# Reading a nanobody interface with an ANTAR domain-containing protein

The target, from an ANTAR domain-containing protein of Leptolyngbya sp. FACHB-36: MAQAPASTTTASVRSESSLPPTDLVFLALQGRLRSQGIPSAAALIEAHHEGRVSSRMIVEAAVKANRLSAETLNDPTYLRLIDATFSTLKSNSR

The starting binder, a nanobody: QVQLQESGGGLVQAGGSLRLSCAASGRTSSILVMGWFRQAPGKEREFVAAVTSSGGLTYNADSVKGRFTISRDNAKNTVSLQMNSLKPEDTAVYYCAALDYVDEYNPSPDYWGQGTQVTVSS

Backbone model:
């Protein structure tokens, strides 16, 4: 029996991902999560600032796209670093 | 903890090119993102471009997309901004910035350089 089908290929492989939270944010900004309903570029930054897209929503999208394990949703440091990354990218942030 | 020093600013004619550099020193191992902001007279500071330390992933503001290229030399802890096809509207003080992570309760300490002037004449 081969590995599970590609669409459900082992979560265990992705649970070992070393995808840092700052890389996830930049992947989302580049549009790599549009298929999961996450805006890209300036629209994403604005949506996050206004609370329309939360850090949790971005992690959920990455989990659905098989880029992160679902356990990441329970990692508050990971989520806070996503928030911090968006704060750094906001033009009026200081 | 982290000091940022910009260089490479100056006067250039419209259509020309300029390369900015930013060297990070101090406790640089925890820097997660480096990038550039700019502030023109009478305007709010605006984001220009940034790059992640681990993945080398970049993002550019729409106003500079296709003209500016950010790059990072991890061995030297420097980030560079290659600015091509410069316009008078690009005239501003350019600031290097860095996101550092020092603990769970302070996940967003921003470090800023002193700024370097870029002036684009017509």
């Amino acid at each position: 029996m081969a590995q599970a089908p590609a669409s459900t290929t082992t979560a265990s492989v992705r649970s070992e991902s070393s995808l840092p939270p700052t890389d996830l944010v930049f992947l989302a900004l580049q549009g790599r999560l549009r298929s999961q309903g996450i805006p890209s570029a300036a629209a994403l930054i604005e949506a996050h600032h206004e609370g329309r897209v939360s850090s949790r929503m971005i992690v959920e999208a990455a989990v659905k796209a098989n880029r992160l394990s679902a356990e990441t949703l329970n990692d508050p440091t990971y989520l806070r670093l996503i928030d911090a990354t968006f704060s750094t990218l906001k033009s009026n942030s200081r | 903890q982290v000091q940022l020093q910009e260089s490479g600013g100056g006067l250039v004619q419209a259509g020309g090119s300029l390369r900015l550099s930013c060297a990070a020193s101090g406790r640089t191992s925890s820097i997660l993102v480096m990038g550039w902001f700019r502030q023109a007279p009478g305007k709010e500071r605006e984001f220009v471009a940034a790059v992640t330390s681990s993945g080398g992933l970049t993002y550019n503001a729409d106003s500079v997309k296709g003209r500016f290229t950010i790059s990072r030399d991890n061995a030297k802890n420097t980030v560079s901004l290659q600015m091509n096809s410069l316009k008078p509207e690009d005239t501003a003080v350019y600031y290097c910035a860095a996101l550092d992570y020092v603990d769970e309760y302070n996940p967003s300490p921003d470090y800023w350089g002193q700024g370097t002037q870029v002036t684009v004449s017509s």

The site is mostly helical. The binder's CDR2 loop surrounds target F26 and hydrogen-bonds to target D23 and Q30, while CDR3 lies along the target helix bearing R80, A84, T85 and T88. Numbering is sequential along each chain, not by an antibody scheme.

All structures and binding outcomes here are computer predictions, not measurements. Each variant is compared with the reference, the best design so far, and its substitutions are kept only where stated.

## The CDR2 turn and the CDR3 face

Problem: Do G55N+S108Q affect how the binder binds the target?

Solution: They seem to: predicted binding weakens sharply. Binder G55 hydrogen-bonds through its backbone to target D23, while binder S108 has no steady partner. The variant cannot be placed reliably. The turn may need glycine's flexibility, but neither substitution is isolated.

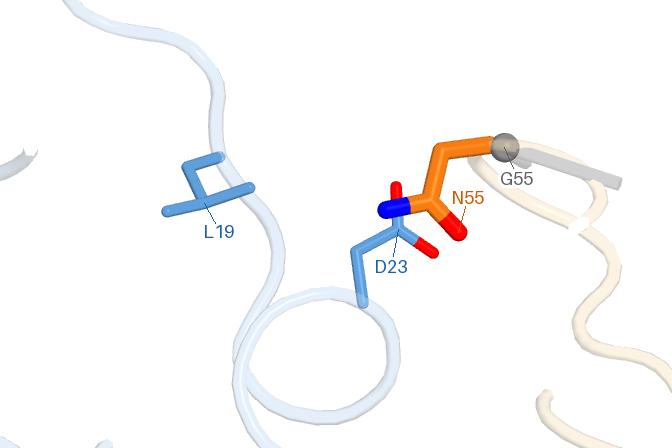
G55N near target L19 and D23, with the old side chain gray, the new one orange and target residues blue. Here and below, any dashes link polar atoms that lie close in one sampled model; the description keeps to bonds found in a majority of the models.

Problem: Is the binder improved by L99S?

Solution: It appears not; modelled binding is far worse. Binder L99 rests against target A84, T85 and T88, and with serine no dependable complex emerges. A small polar side chain probably cannot cover their methyl groups as leucine does.

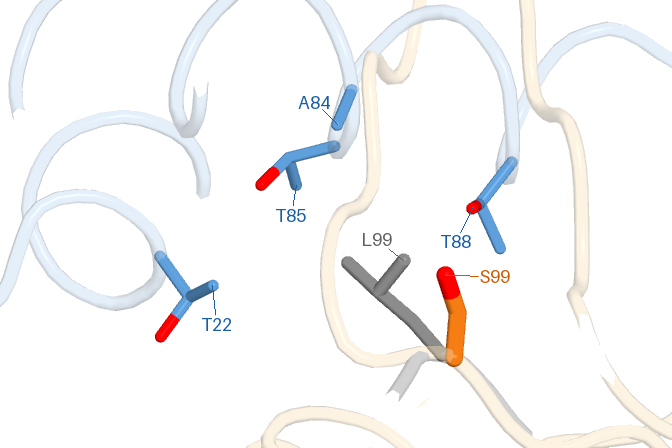
L99S beside target A84, T85 and T88.

Problem: Could P107S+S108A weaken the interaction?

Solution: Yes, they are predicted to weaken it greatly. Binder P107 leans on target R80, whereas its neighbor S108 makes no lasting contact. The variant's position is uncertain. Altered loop shape is plausible, though the blame cannot be divided.

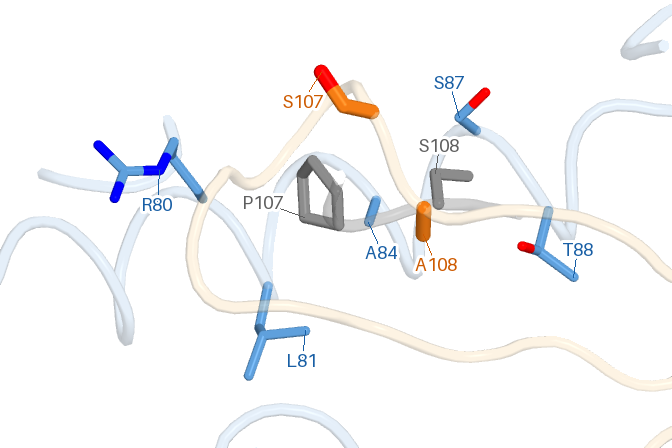
P107S+S108A near target R80, A84 and S87.

Problem: What is the expected affinity change for the G55R variant?

Solution: A large decrease. No convincing arrangement replaces the one in which binder G55 bonds to target D23. Arginine might seem a good partner for aspartate, but glycine permits backbone angles that other residues resist, which may matter more here.

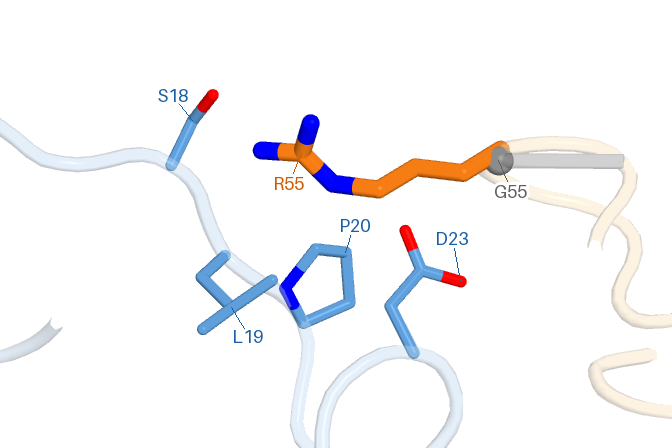
G55R near target L19, P20 and D23.

Problem: After L99D+D110L, how well does the binder bind?

Solution: Far less well, by prediction. A charge replaces the leucine lying against target A84, T85 and T88, and binder position 110 loses the group that hydrogen-bonds to T88. No clear binding mode remains. Burying aspartate could be costly, though either substitution may contribute.

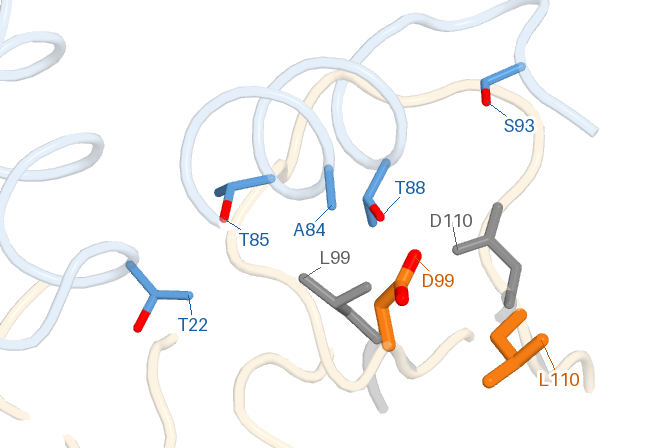
L99D+D110L with target A84, T85, T88 and S93.

Problem: What happens to affinity when L99S+D110Y are introduced?

Solution: Computed affinity falls steeply. The same contacts around target T88 are at stake, and the complex is again poorly defined. L99S is damaging alone, and tyrosine at binder position 110 does not rescue it.

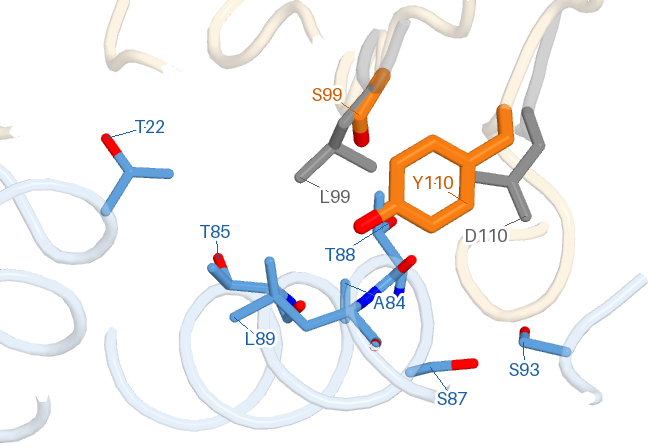
L99S+D110Y with target A84, T85, T88 and L89.

Problem: Do V51F+L99G affect binding?

Solution: They seem to: predicted binding drops heavily. Binder V51 only grazes target F26, while glycine removes the whole side chain facing target A84, T85 and T88. The variant has no trustworthy placement. Losing leucine may be enough, leaving phenylalanine's effect unknown.

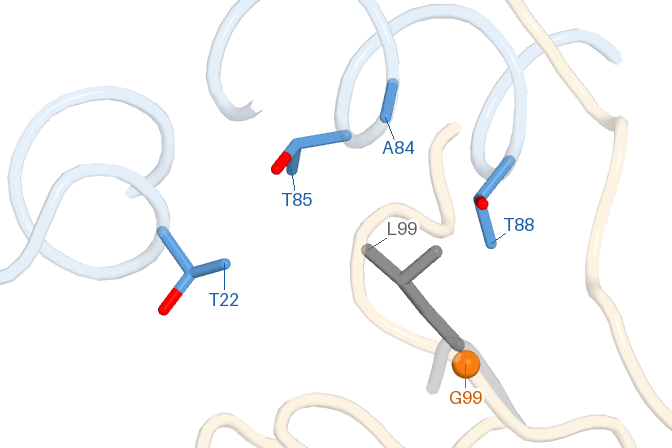
L99G beside target A84, T85 and T88.

## Backbone bonds to target Q30 and R80

Problem: Is the binder improved by T58I?

Solution: It appears not; predicted binding worsens greatly. Binder T58 reaches target Q30 through its backbone, which isoleucine could also do. That contact does not explain why the variant lacks a reliable fit.

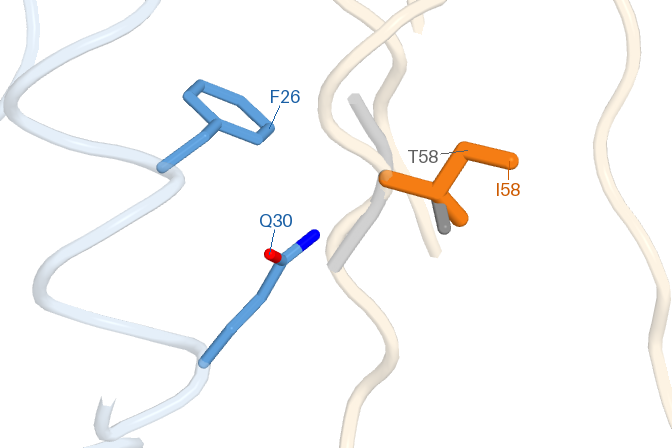
T58I near target F26 and Q30.

Problem: Could E104D weaken the interaction?

Solution: Yes, a severe weakening is expected. The backbone of binder E104 hydrogen-bonds to target R80, and the variant's contacts cannot be assigned. Aspartate keeps the charge but is one carbon shorter, so reach or loop conformation may matter.

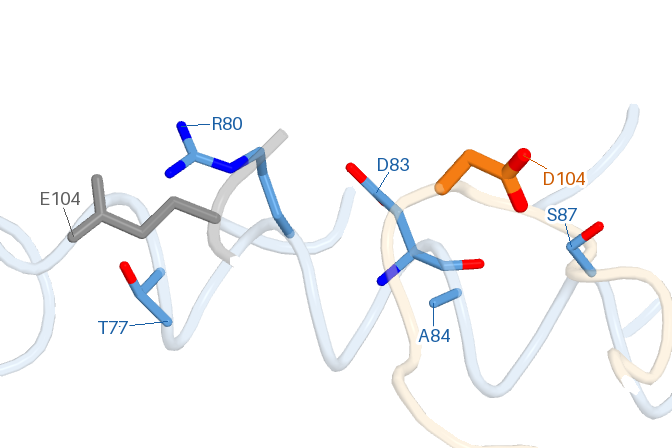
E104D near target T77, R80 and D83.

## The base of CDR3 and the central patch

Problem: What is the expected affinity change for the D110A variant?

Solution: An increase, and this variant becomes the reference. Binder D110 gives up its hydrogen bond to target T88, and alanine finds no steady partner. Elsewhere, binder T52 gains packing against target D23. Perhaps the old bond does not repay the cost of stripping water from a charged group.

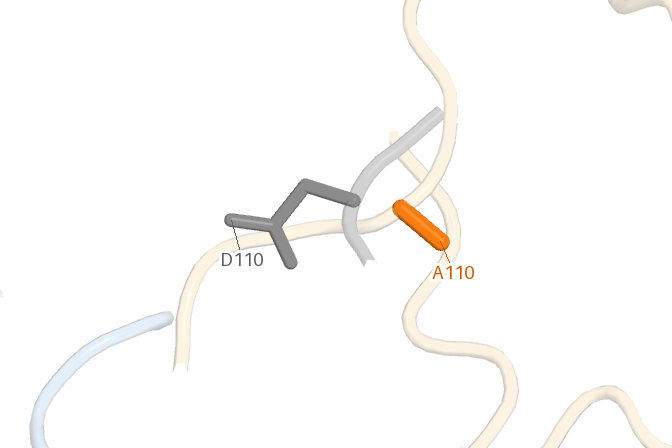
D110A, with no target residue close enough to draw.

Problem: After Y59L, how well does the binder bind?

Solution: Much less well, according to the prediction. Binder Y59 touches target F26, L29, A41 and I45 and hydrogen-bonds to the backbone of A42. Leucine keeps only F26 and L29, and binder S54 loses contact with target P20. This pocket seems to need tyrosine's long ring, its hydroxyl, or both.

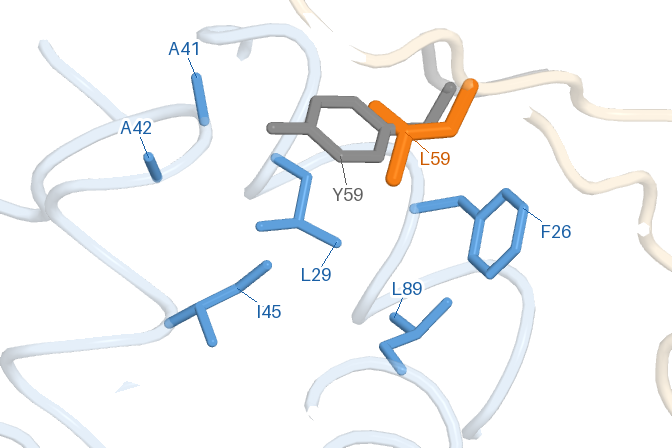
Y59L among target F26, L29, A41, A42 and I45.

Problem: What happens to affinity when L32F+L99P are introduced?

Solution: Modelled affinity falls a long way. In CDR1, binder F32 still meets target T22, but position 99 shifts from target T85 to T88. Binder Y105 gains contact with target R80, while binder S54 parts from target P20. Proline may cover the helix poorly or distort CDR3, though its effect is not isolated.

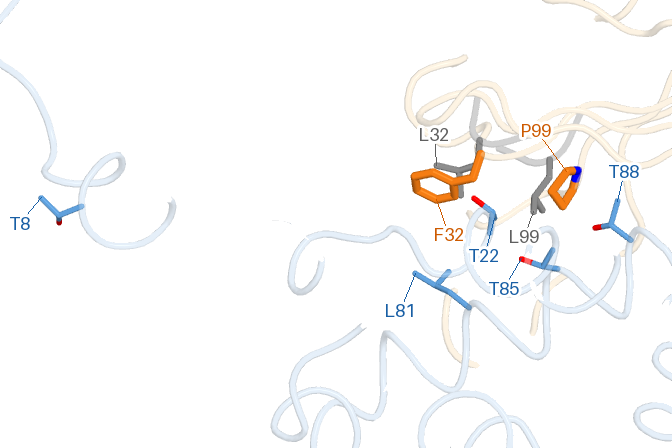
L32F+L99P with target T22, T85 and T88.

Problem: Do L57D+S108D affect binding?

Solution: They seem to: computed binding is far weaker. Binder L57 nestles against target D23, F26 and L27, while binder S108 has no regular partner. The variant cannot be positioned with confidence. Aspartate at 57 would remove hydrophobic cover and put like charges together, a plausible but unisolated cause.

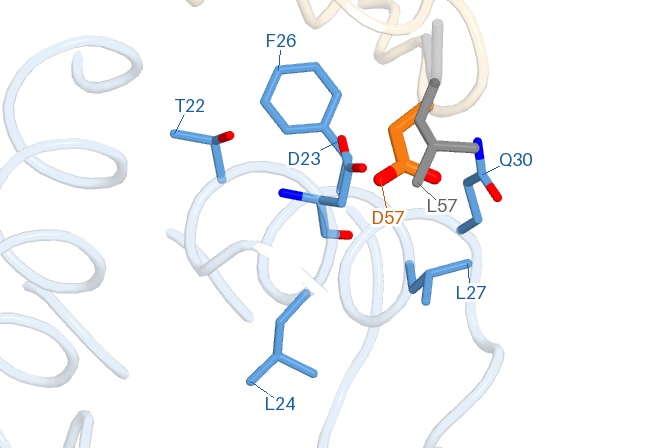
L57D beside target D23, F26 and L27.

## Along the CDR3 loop

Problem: Is the binder improved by V102G+P109S?

Solution: It appears not; predicted binding deteriorates badly. Binder V102 contacts target L81, binder P109 has no consistent contact, and the variant's docking is unclear. Lost hydrophobic packing, a floppier loop, or both could be responsible.

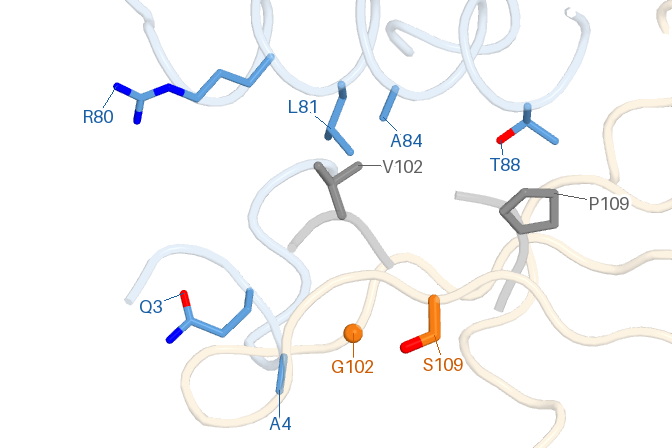
V102G+P109S near target R80, L81, A84 and T88.

Problem: Could Y101H weaken the interaction?

Solution: Unlikely; predicted binding stays similar, so the reference stands. Binder Y101 touches target T77 and L81 in the starting design but has no steady contact in the reference. Histidine meets target L81 without evident benefit, suggesting that either ring is tolerated.

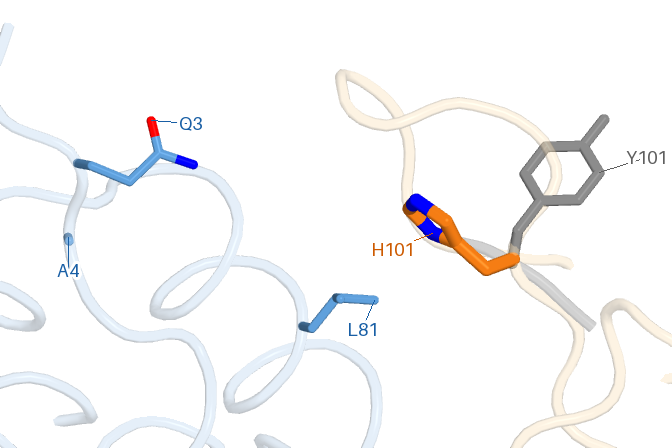
Y101H near target Q3, A4 and L81.

Problem: What is the expected affinity change for the Y105D+P107S variant?

Solution: A large increase, and both substitutions are kept. Neither position steadily touches the target in the reference or the variant. However, binder N106, between them, gains a hydrogen bond to target R80, while binder Y59 loses contact with target I45. The loop may rearrange, and added negative charge may suit R80, but neither substitution earns the credit alone. P107S also appears in the much weaker P107S+S108A variant, so the accompanying residues seem to matter.

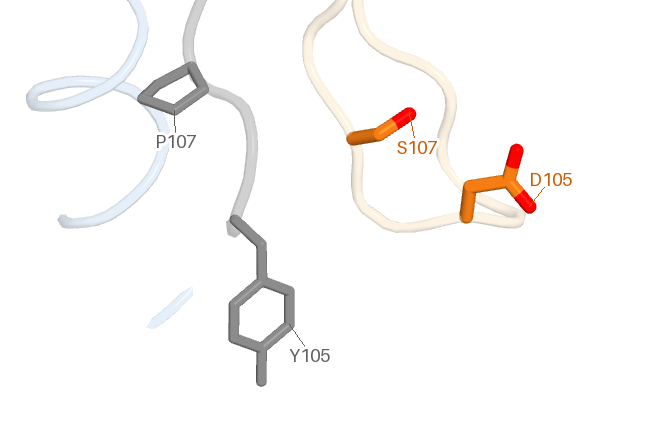
Y105D+P107S, with no target residue near enough to show.

## The whole interface

The best design carries Y105D+P107S+D110A and is predicted to bind far better than the start.

Its sequence: QVQLQESGGGLVQAGGSLRLSCAASGRTSSILVMGWFRQAPGKEREFVAAVTSSGGLTYNADSVKGRFTISRDNAKNTVSLQMNSLKPEDTAVYYCAALDYVDEDNSSPAYWGQGTQVTVSS

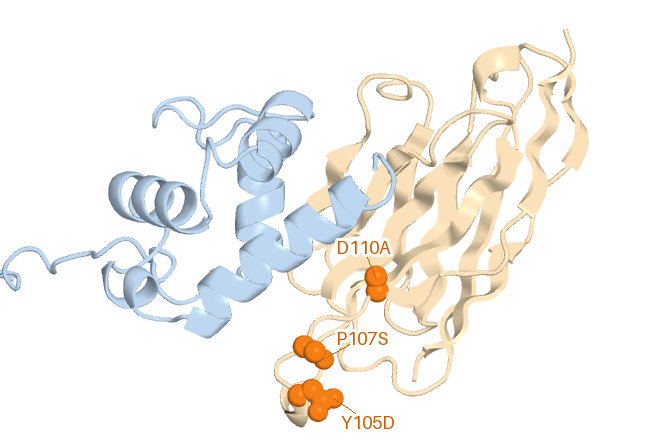
The final complex, with the target pale blue, the binder pale orange and side chains that differ from the start as orange spheres.

The predictions favor hydrophobic cover for target F26, supplied by binder V33, A50, L57 and Y59, with tyrosine at 59 also bonding to the target backbone. Beside this patch, they favor keeping the small hydroxyl residues T52 and S54 and the glycine at 55 facing target D23, and threonine at 58 by target Q30. Binder F37 and F47 cover target L89, although no variant probes them.

In CDR3, they favor leucine at 99 against target A84 and T85, glutamate over aspartate at 104, and small, neutral alanine over aspartate at 110. Binder D105 and S107 are favored as a pair, flanking the N106 that bonds to target R80. Position 101 accepts tyrosine or histidine.

The predictions argue against enlarging binder G55, shortening Y59, putting isoleucine at 58, or making L99 small or polar. An acid at 57, the V102G+P109S pair and changes at S108 also look risky, though that evidence comes only from combined substitutions.